The starting design was a 64-residue minibinder against a nuclear transport factor 2 family protein from Salinicola, and it lay with its second and third helices across the target's β-strands. Every structure and outcome described here is a computational prediction, and none was measured at the bench.

Target sequence: MKDWSEDSTLLTVLAERERRLHQPIVRRSPKAICQYLHPDFYEVGRSGQHYTRDDVLKSAYEDQASLDIRIHAEEYYCLRLSAHSALLFYRSANLRSDGSCERWARRCSLWWLTSGGWQLRFHQGAPI

Starting binder: SEFDRLMEYLEENVPDEELLRILKAVLRRARESGFPFEGAYQLLNVIAALDKNGTINFEFFRRR

Predicted starting complex, target first:
């Protein structure tokens, strides 16, 4: 009996991809952005604002300082929805230079399997 | 709670047993993860928009 509510191999793969998207070097790379984000990607940020993949690319081209924010993430949980889709739940915080965490949020990412691999299709965060 | 009402709505209005199981699992997990109701509701709307077979009519829920 297949339990579609959890998949430990897929959890490992998707959590690693999510962690890479948190890295400033990846977030500043248009090539990586197009590799990891689905063309129809959009997200709803902590403030309720909507951002598309084009908005993410614009931020990278503009070399915005916010891209240097260090992110801590924990409590990953993967829920496979179909052969082509899965949700990744986790919580995140901004990591300060002294090691403390602030601005905790609950996060959910919808990952979508394409011929080029898993791509992020939708993301949202909610302040705690 | 709004979560309980949405769960009940899904049980009463989603005839496809497999899809119902998926949606209930998503809603339950969002609740357990600490998402506010609006975020969980938006997540179900995203899933419904990507359901190419259109087995769920979220219009009843969107009018709440």
């Amino acid at each position: 009996m297949k339990d579609w509510s959890e998949d430990s191999t897929l959890l490992t793969v998707l959590a690693e991809r999510e962690r890479r998207l948190h890295q400033p070097i990846v977030r500043r790379s248009p090539k990586a952005i197009c590799q990891y984000l689905h063309p129809d990607f959009y997200e709803v940020g902590r403030s309720g604002q909507h951002y598309t993949r084009d908005d993410v690319l614009k931020s990278a081209y503009e070399d915005q300082a916010s891209l240097d924010i260090r992110i801590h993430a924990e409590e990953y949980y993967c829920l496979r929805l179909s052969a082509h889709s899965a949700l990744l739940f986790y919580r995140s915080a901004n990591l300060r230079s002294d090691g403390s965490c602030e601005r905790w949020a609950r996060r959910c990412s919808l990952w979508w399997l394409t011929s080029g691999g898993w791509q992020l299709r939708f993301h949202q965060g909610a302040p705690i | 709670s709004e979560f309980d009402r949405l769960m009940e709505y899904l049980e009463e209005n989603v005839p496809d047993e497999e899809l119902l199981r998926i949606l209930k699992a998503v809603l339950r997990r969002a609740r357990e993860s600490g998402f506010p109701f609006e975020g969980a509701y938006q997540l179900l709307n995203v899933i419904a928009a990507l359901d190419k077979n259109g087995t769920i009519n979220f219009e009843f829920f969107r009018r709440r």

On binder helix 2, R21, I22 and A25 gathered around target W4, V26 met target L79 and L87, and R29 lay against target Y77 and F89. Binder S33 made a backbone hydrogen bond with target R106. In the following loop, binder F35 nestled among target F89, R106, R107, C108 and Q124, and binder P36 touched target A126. Along binder helix 3, G39 made a backbone hydrogen bond with target Q124, while L43, V46, I47 and L50 covered a largely hydrophobic stretch of the strands.

## Trial 1: L43Y

Predicted affinity after L43Y stood far below that of the parent sequence, here the starting design. Binder L43 had sat against target L87, F89 and C108, and with tyrosine there the binder could not be placed reliably. A larger, rigid ring with a polar tip probably did not fit this nonpolar patch. The edit was dropped.

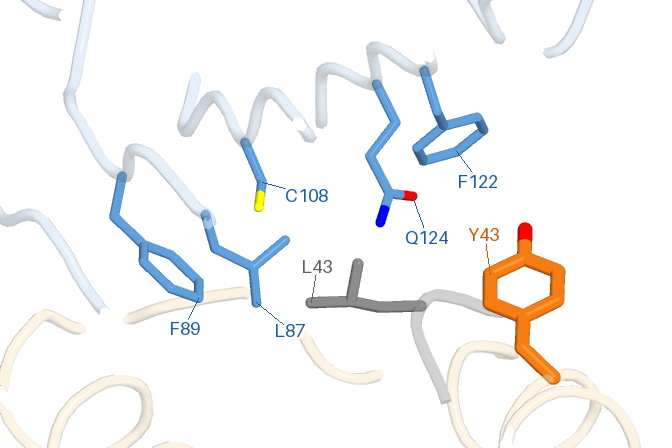
L43Y laid onto the earlier design's pose, with the old side chain in gray, the new one in orange, and target L87, F89, C108, F122 and Q124 in blue. The close-ups each come from a single predicted structure, whose polar contacts are dashed; a bond that most other predictions lack is treated as absent in the text.

## Trial 2: I22T and V46L

With I22T and V46L installed, the design was predicted to be a much inferior binder, and neither edit was kept. Binder T22 stayed against target W4 and added a hydrogen bond to it, while binder L46 reached beyond target F122 to Y42 and L110. Binder L43 also gained target F122, but the backbone hydrogen bond between binder G39 and target Q124 disappeared. Either the added polarity at position 22 or the added bulk at 46 could have been responsible.

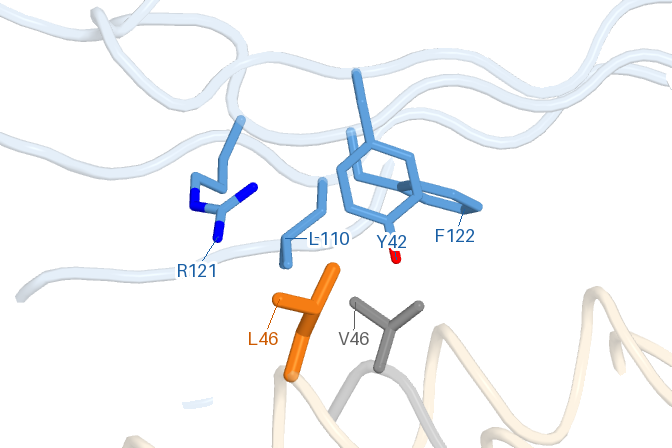
V46L beside target Y42, L110, R121 and F122.

## Trial 3: F35A

Carrying F35A, the binder was expected to bind far less readily. Alanine removed the loop's aromatic ring, which had touched target F89, R106, R107, C108 and Q124, and no dependable binding arrangement remained. The ring presumably anchored the loop to the strands, and the parent sequence retained it.

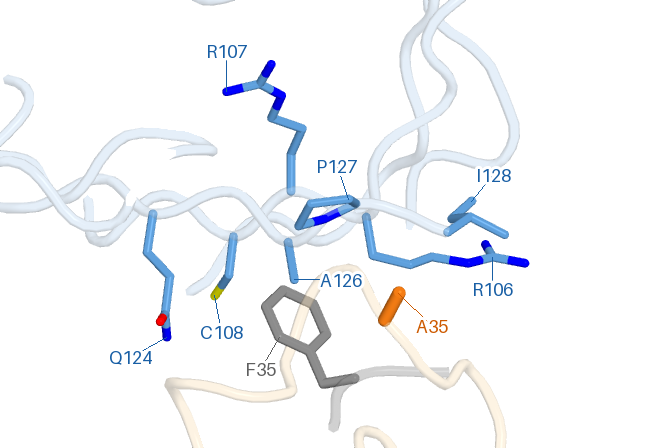
F35A laid onto the earlier design's pose, near target R106, R107, C108, Q124 and A126.

## Trial 4: R21S and S33M

In predicted binding, R21S with S33M left the binder about on par with the parent sequence. Binder S21 gave up the arginine's contact with target W4. Binder M33 kept the backbone hydrogen bond to target R106 and laid its side chain against target F89 and Y90. Elsewhere, binder I22 reached target L81, and binder G34 gained a backbone hydrogen bond to target R106. The gains and the loss may have cancelled, or each may have mattered little. The pair was not carried forward.

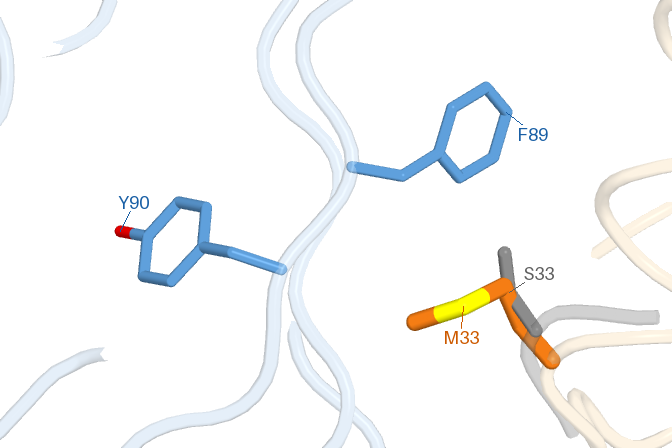
S33M beside target F89 and Y90.

## Trial 5: I22R

The calculation estimated that I22R greatly diminished binding. Binder I22 had rested against the indole of target W4, whereas the arginine variant found no convincing placement. A long, charged side chain seemed a poor substitute for a compact hydrophobic one here, and the edit was discarded.

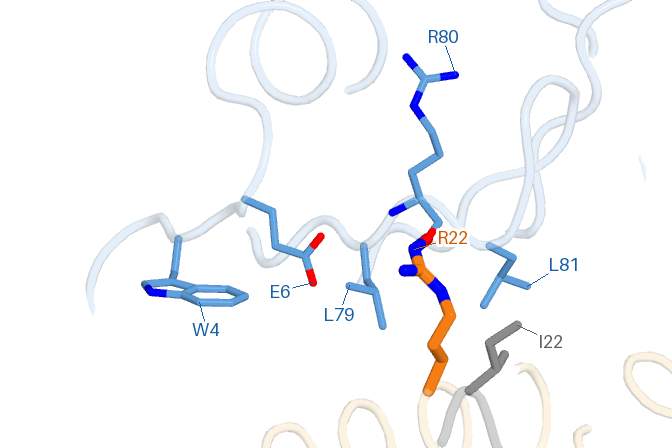
I22R with target W4, E6, L79, R80 and L81.

## Trial 6: I22Q

As modelled, I22Q severely weakened the interface. Without the isoleucine against target W4, the binder's position again became uncertain. Glutamine is neutral, so charge alone could not account for the losses at binder position 22. Threonine, arginine and glutamine are all more polar than isoleucine, which suggested a need for a nonpolar side chain. The parent sequence stayed as it was.

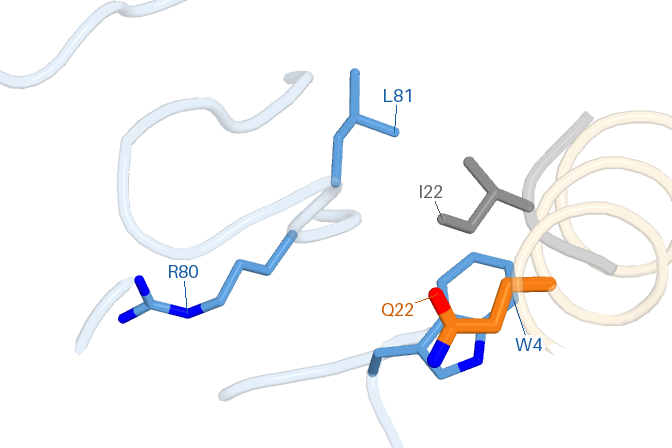
I22Q laid onto the earlier design's pose, near target W4, R80 and L81.

## Trial 7: R21Q

Computed affinity after R21Q stood roughly level with that of the parent sequence. Binder R21 had leaned on target W4, while the glutamine only grazed target M1. Together with the earlier serine variant, this suggested that position 21 contributed much less than its neighbour. The edit was not retained.

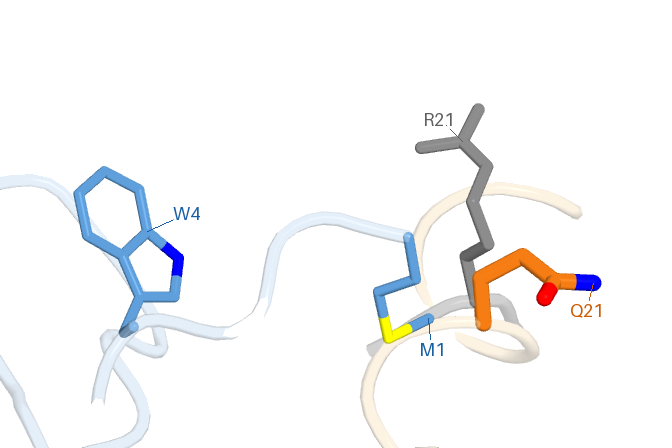
R21Q beside target M1 and W4.

## Trial 8: R29F

With R29F installed, the design came out as a far poorer binder in the prediction, and the arginine was kept. Binder F29 still met target Y77 and F89 and added M1, and binder L43 gained target F122. However, binder F35 lost its contact with target F89. The new ring may have competed with the loop for that surface, although the contacts alone hardly explained so large a drop.

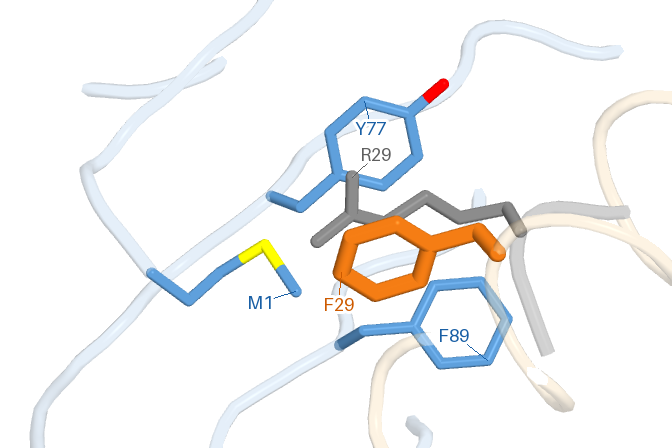
R29F with target M1, Y77 and F89.

## Trial 9: D51Y

Carrying D51Y, the binder was predicted to bind the target more readily. Neither aspartate nor tyrosine at this helix 3 position made a lasting contact with the target, and the changes appeared elsewhere on the helix. Binder Q42 came against target V44 and hydrogen-bonded to target Q124, and binder I47 traded target L81 for L87. The benefit was presumably indirect, perhaps from a change in how the helix settled once the charge was gone. The D51Y variant became the parent sequence.

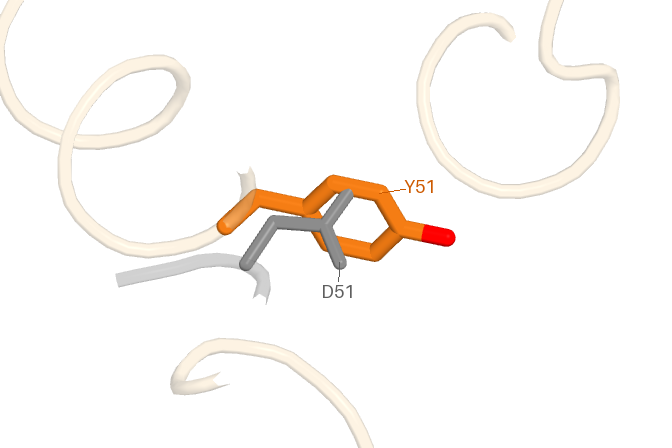
D51Y, with no target residue near enough to be drawn.

## Trial 10: Q42R and L43A

In terms of predicted binding, Q42R with L43A made the binder inferior to the new parent sequence. Binder R42 preserved the contact with target V44 and the hydrogen bond to target Q124, and also reached target F122, while binder I47 regained target L81. Binder A43, however, lost target L87 and F89 and merely brushed C108 and Q124. The space left by the leucine was the likelier cause, though the two edits were not separated. Both were dropped.

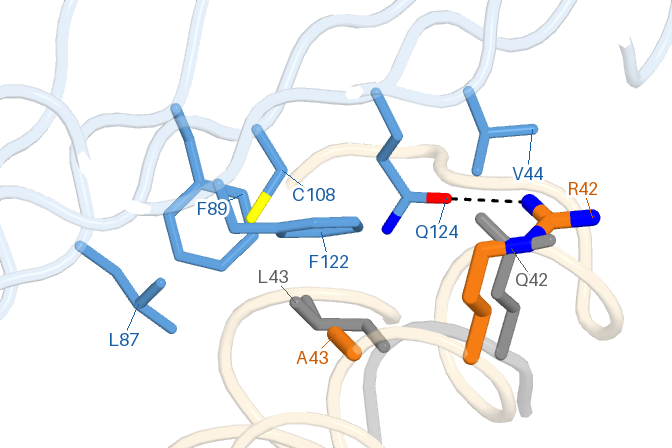
Q42R and L43A among target V44, L87, F89, C108, F122 and Q124.

## Trial 11: A25L and V26F

The calculation estimated that A25L with V26F sharply reduced binding. In the parent sequence, binder A25 had just skimmed target L79 and binder V26 had rested on target L87. With both enlarged, the binder had no well-defined position on the target. Helix 2 probably lay too close to the strands for the extra volume, but neither edit could be blamed alone, and neither was kept.

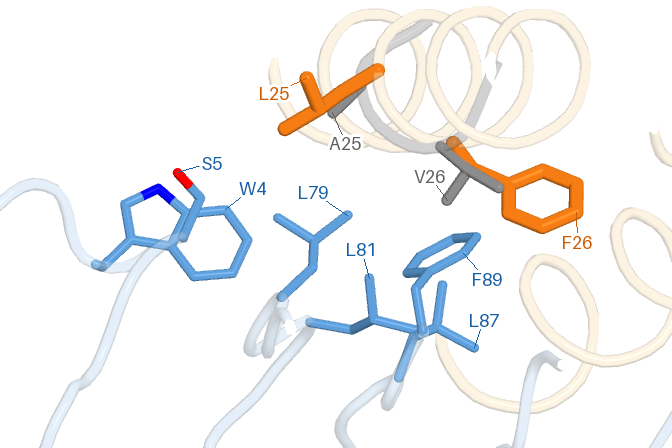
A25L and V26F near target W4, L79, L81, L87 and F89.

## Trial 12: F60S

As modelled, F60S left the strength of the interface about unchanged. This loop position near the binder's C-terminus had no persistent contact with the target as either phenylalanine or serine, which probably explained why losing the ring mattered so little. The edit was not carried forward.

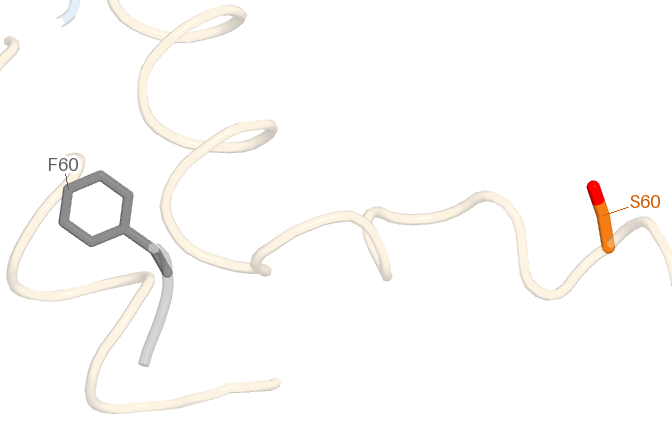
F60S with the old binder laid onto the new pose and no target residue close enough to be drawn.

## Trial 13: V46W

Predicted affinity after V46W fell below that of the parent sequence. Binder W46 kept the valine's contact with target F122 and added target Y42, but the binder shifted. Binder L43 gained a backbone hydrogen bond to target Q124, while binder Q42 lost its own bond to that residue and its contact with target V44. As with leucine earlier, a larger side chain at position 46 may have unsettled helix 3. Valine was retained.

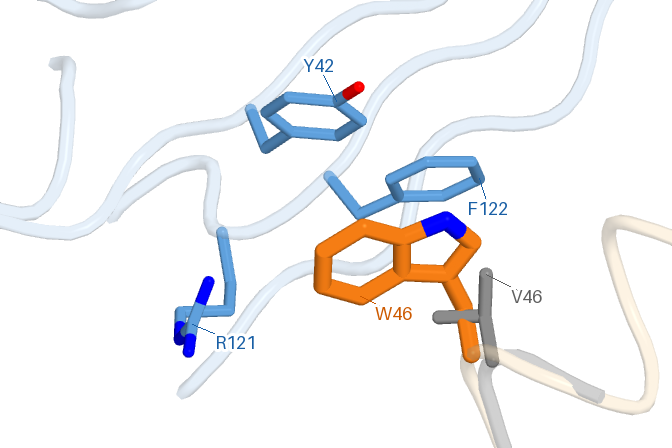
V46W beside target Y42, R121 and F122.

## Trial 14: L50H

With L50H installed, the design was expected to be a weaker binder. In the parent sequence, binder L50 lay along target R121. The histidine hydrogen-bonded to that arginine and touched target W112, but binder F35 lost target A126 and binder Q42 lost its hydrogen bond to target Q124. The new polar contact apparently did not repay these losses and the removal of a hydrophobic side chain, and the edit was dropped.

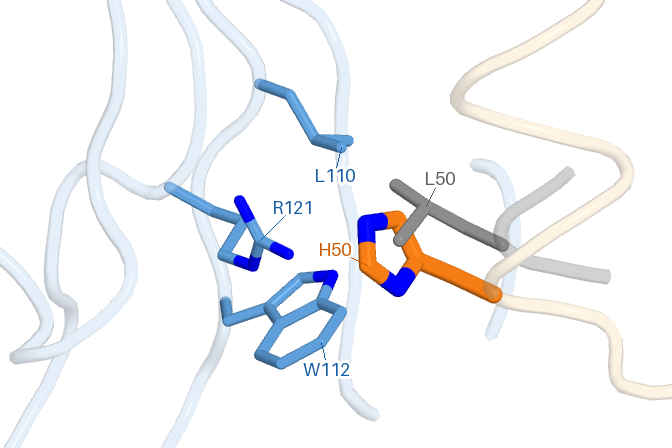
L50H with target L110, W112 and R121.

## Trial 15: G39T and L50V

Carrying G39T and L50V, the binder was predicted to engage the target more readily. Binder T39 kept the backbone hydrogen bond to target Q124 and set a side chain against target Q124 and A126, where glycine had none to offer. Binder V50 held on to target R121 and added W112.

The binder also shifted, bringing its I47 onto target L81, its I56 onto target F122, and its G54 into a backbone hydrogen bond with target R121, although its F35 lost target A126. A little more volume early in helix 3 and a little less later may have seated the helix and the following loop more closely. Neither edit could be credited alone, and both entered the parent sequence.

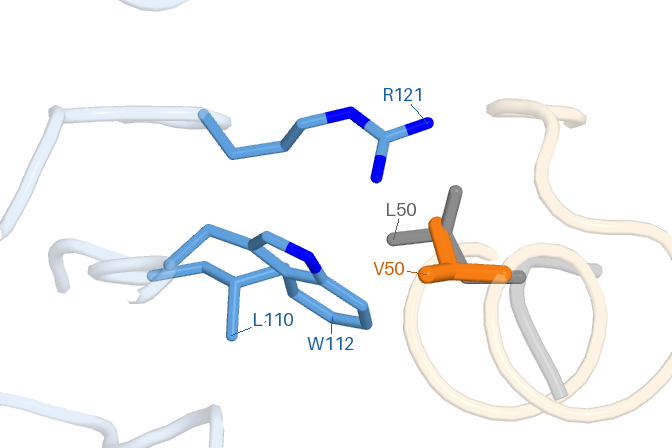
L50V with target L110, W112 and R121.

## Trial 16: F35W

In computed binding, F35W left the binder far behind the parent sequence. Binder W35 kept target F89, R106, R107 and C108 and extended to Q124 and A126. Binder R21 and I22 also gained contact with target W4, as did binder S33 with target R106. Against that, binder P36 lost target A126, and binder L43 lost target L87 and F122. The larger ring may have pried its neighbours off the strands, and the edit was discarded.

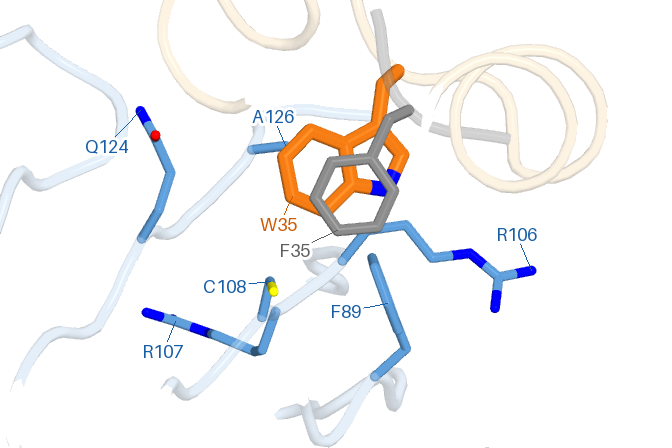
F35W among target F89, R106, R107, C108, Q124 and A126.

## The resulting design

The best design came from trial 15 and carried G39T, L50V and D51Y. It was predicted to bind far better than the starting design, with a confidently modelled interface.

Final binder: SEFDRLMEYLEENVPDEELLRILKAVLRRARESGFPFETAYQLLNVIAAVYKNGTINFEFFRRR

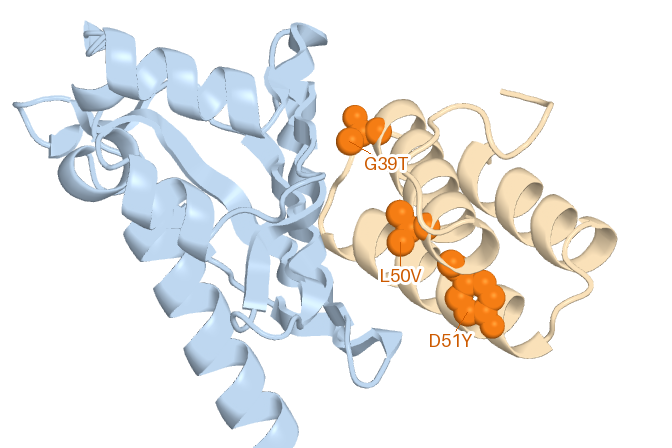
The whole final complex, with the target in pale blue, the binder in pale orange, and the side chains from G39T, L50V and D51Y as orange spheres.

The predictions favored closely fitted hydrophobic side chains across the target's strands. Binder F35 and L43, both against target F89 and C108, appeared to carry the centre of the interface, and variants with larger or smaller residues at either position fared worse, though L43A came with a second edit. On binder helix 2, the favored arrangement was nonpolar I22, compact A25 and V26, and arginine at 29 beside target Y77 and F89.

On binder helix 3, the predictions favored T39 and Q42 hydrogen-bonded to target Q124, followed by aliphatic V46, I47 and V50 over target F122, L87, L110 and W112, and tyrosine in place of aspartate at the noncontacting position 51. Binder I56 and F58 extended the interface over target Y42 and F122 but were never edited, while binder positions 21 and 60 tolerated the changes tried. The predictions argued against polar residues at binder position 22, phenylalanine at 29, histidine at 50, and extra bulk at 35, 43, 46 or the 25 and 26 pair, even where the larger side chain touched more of the target.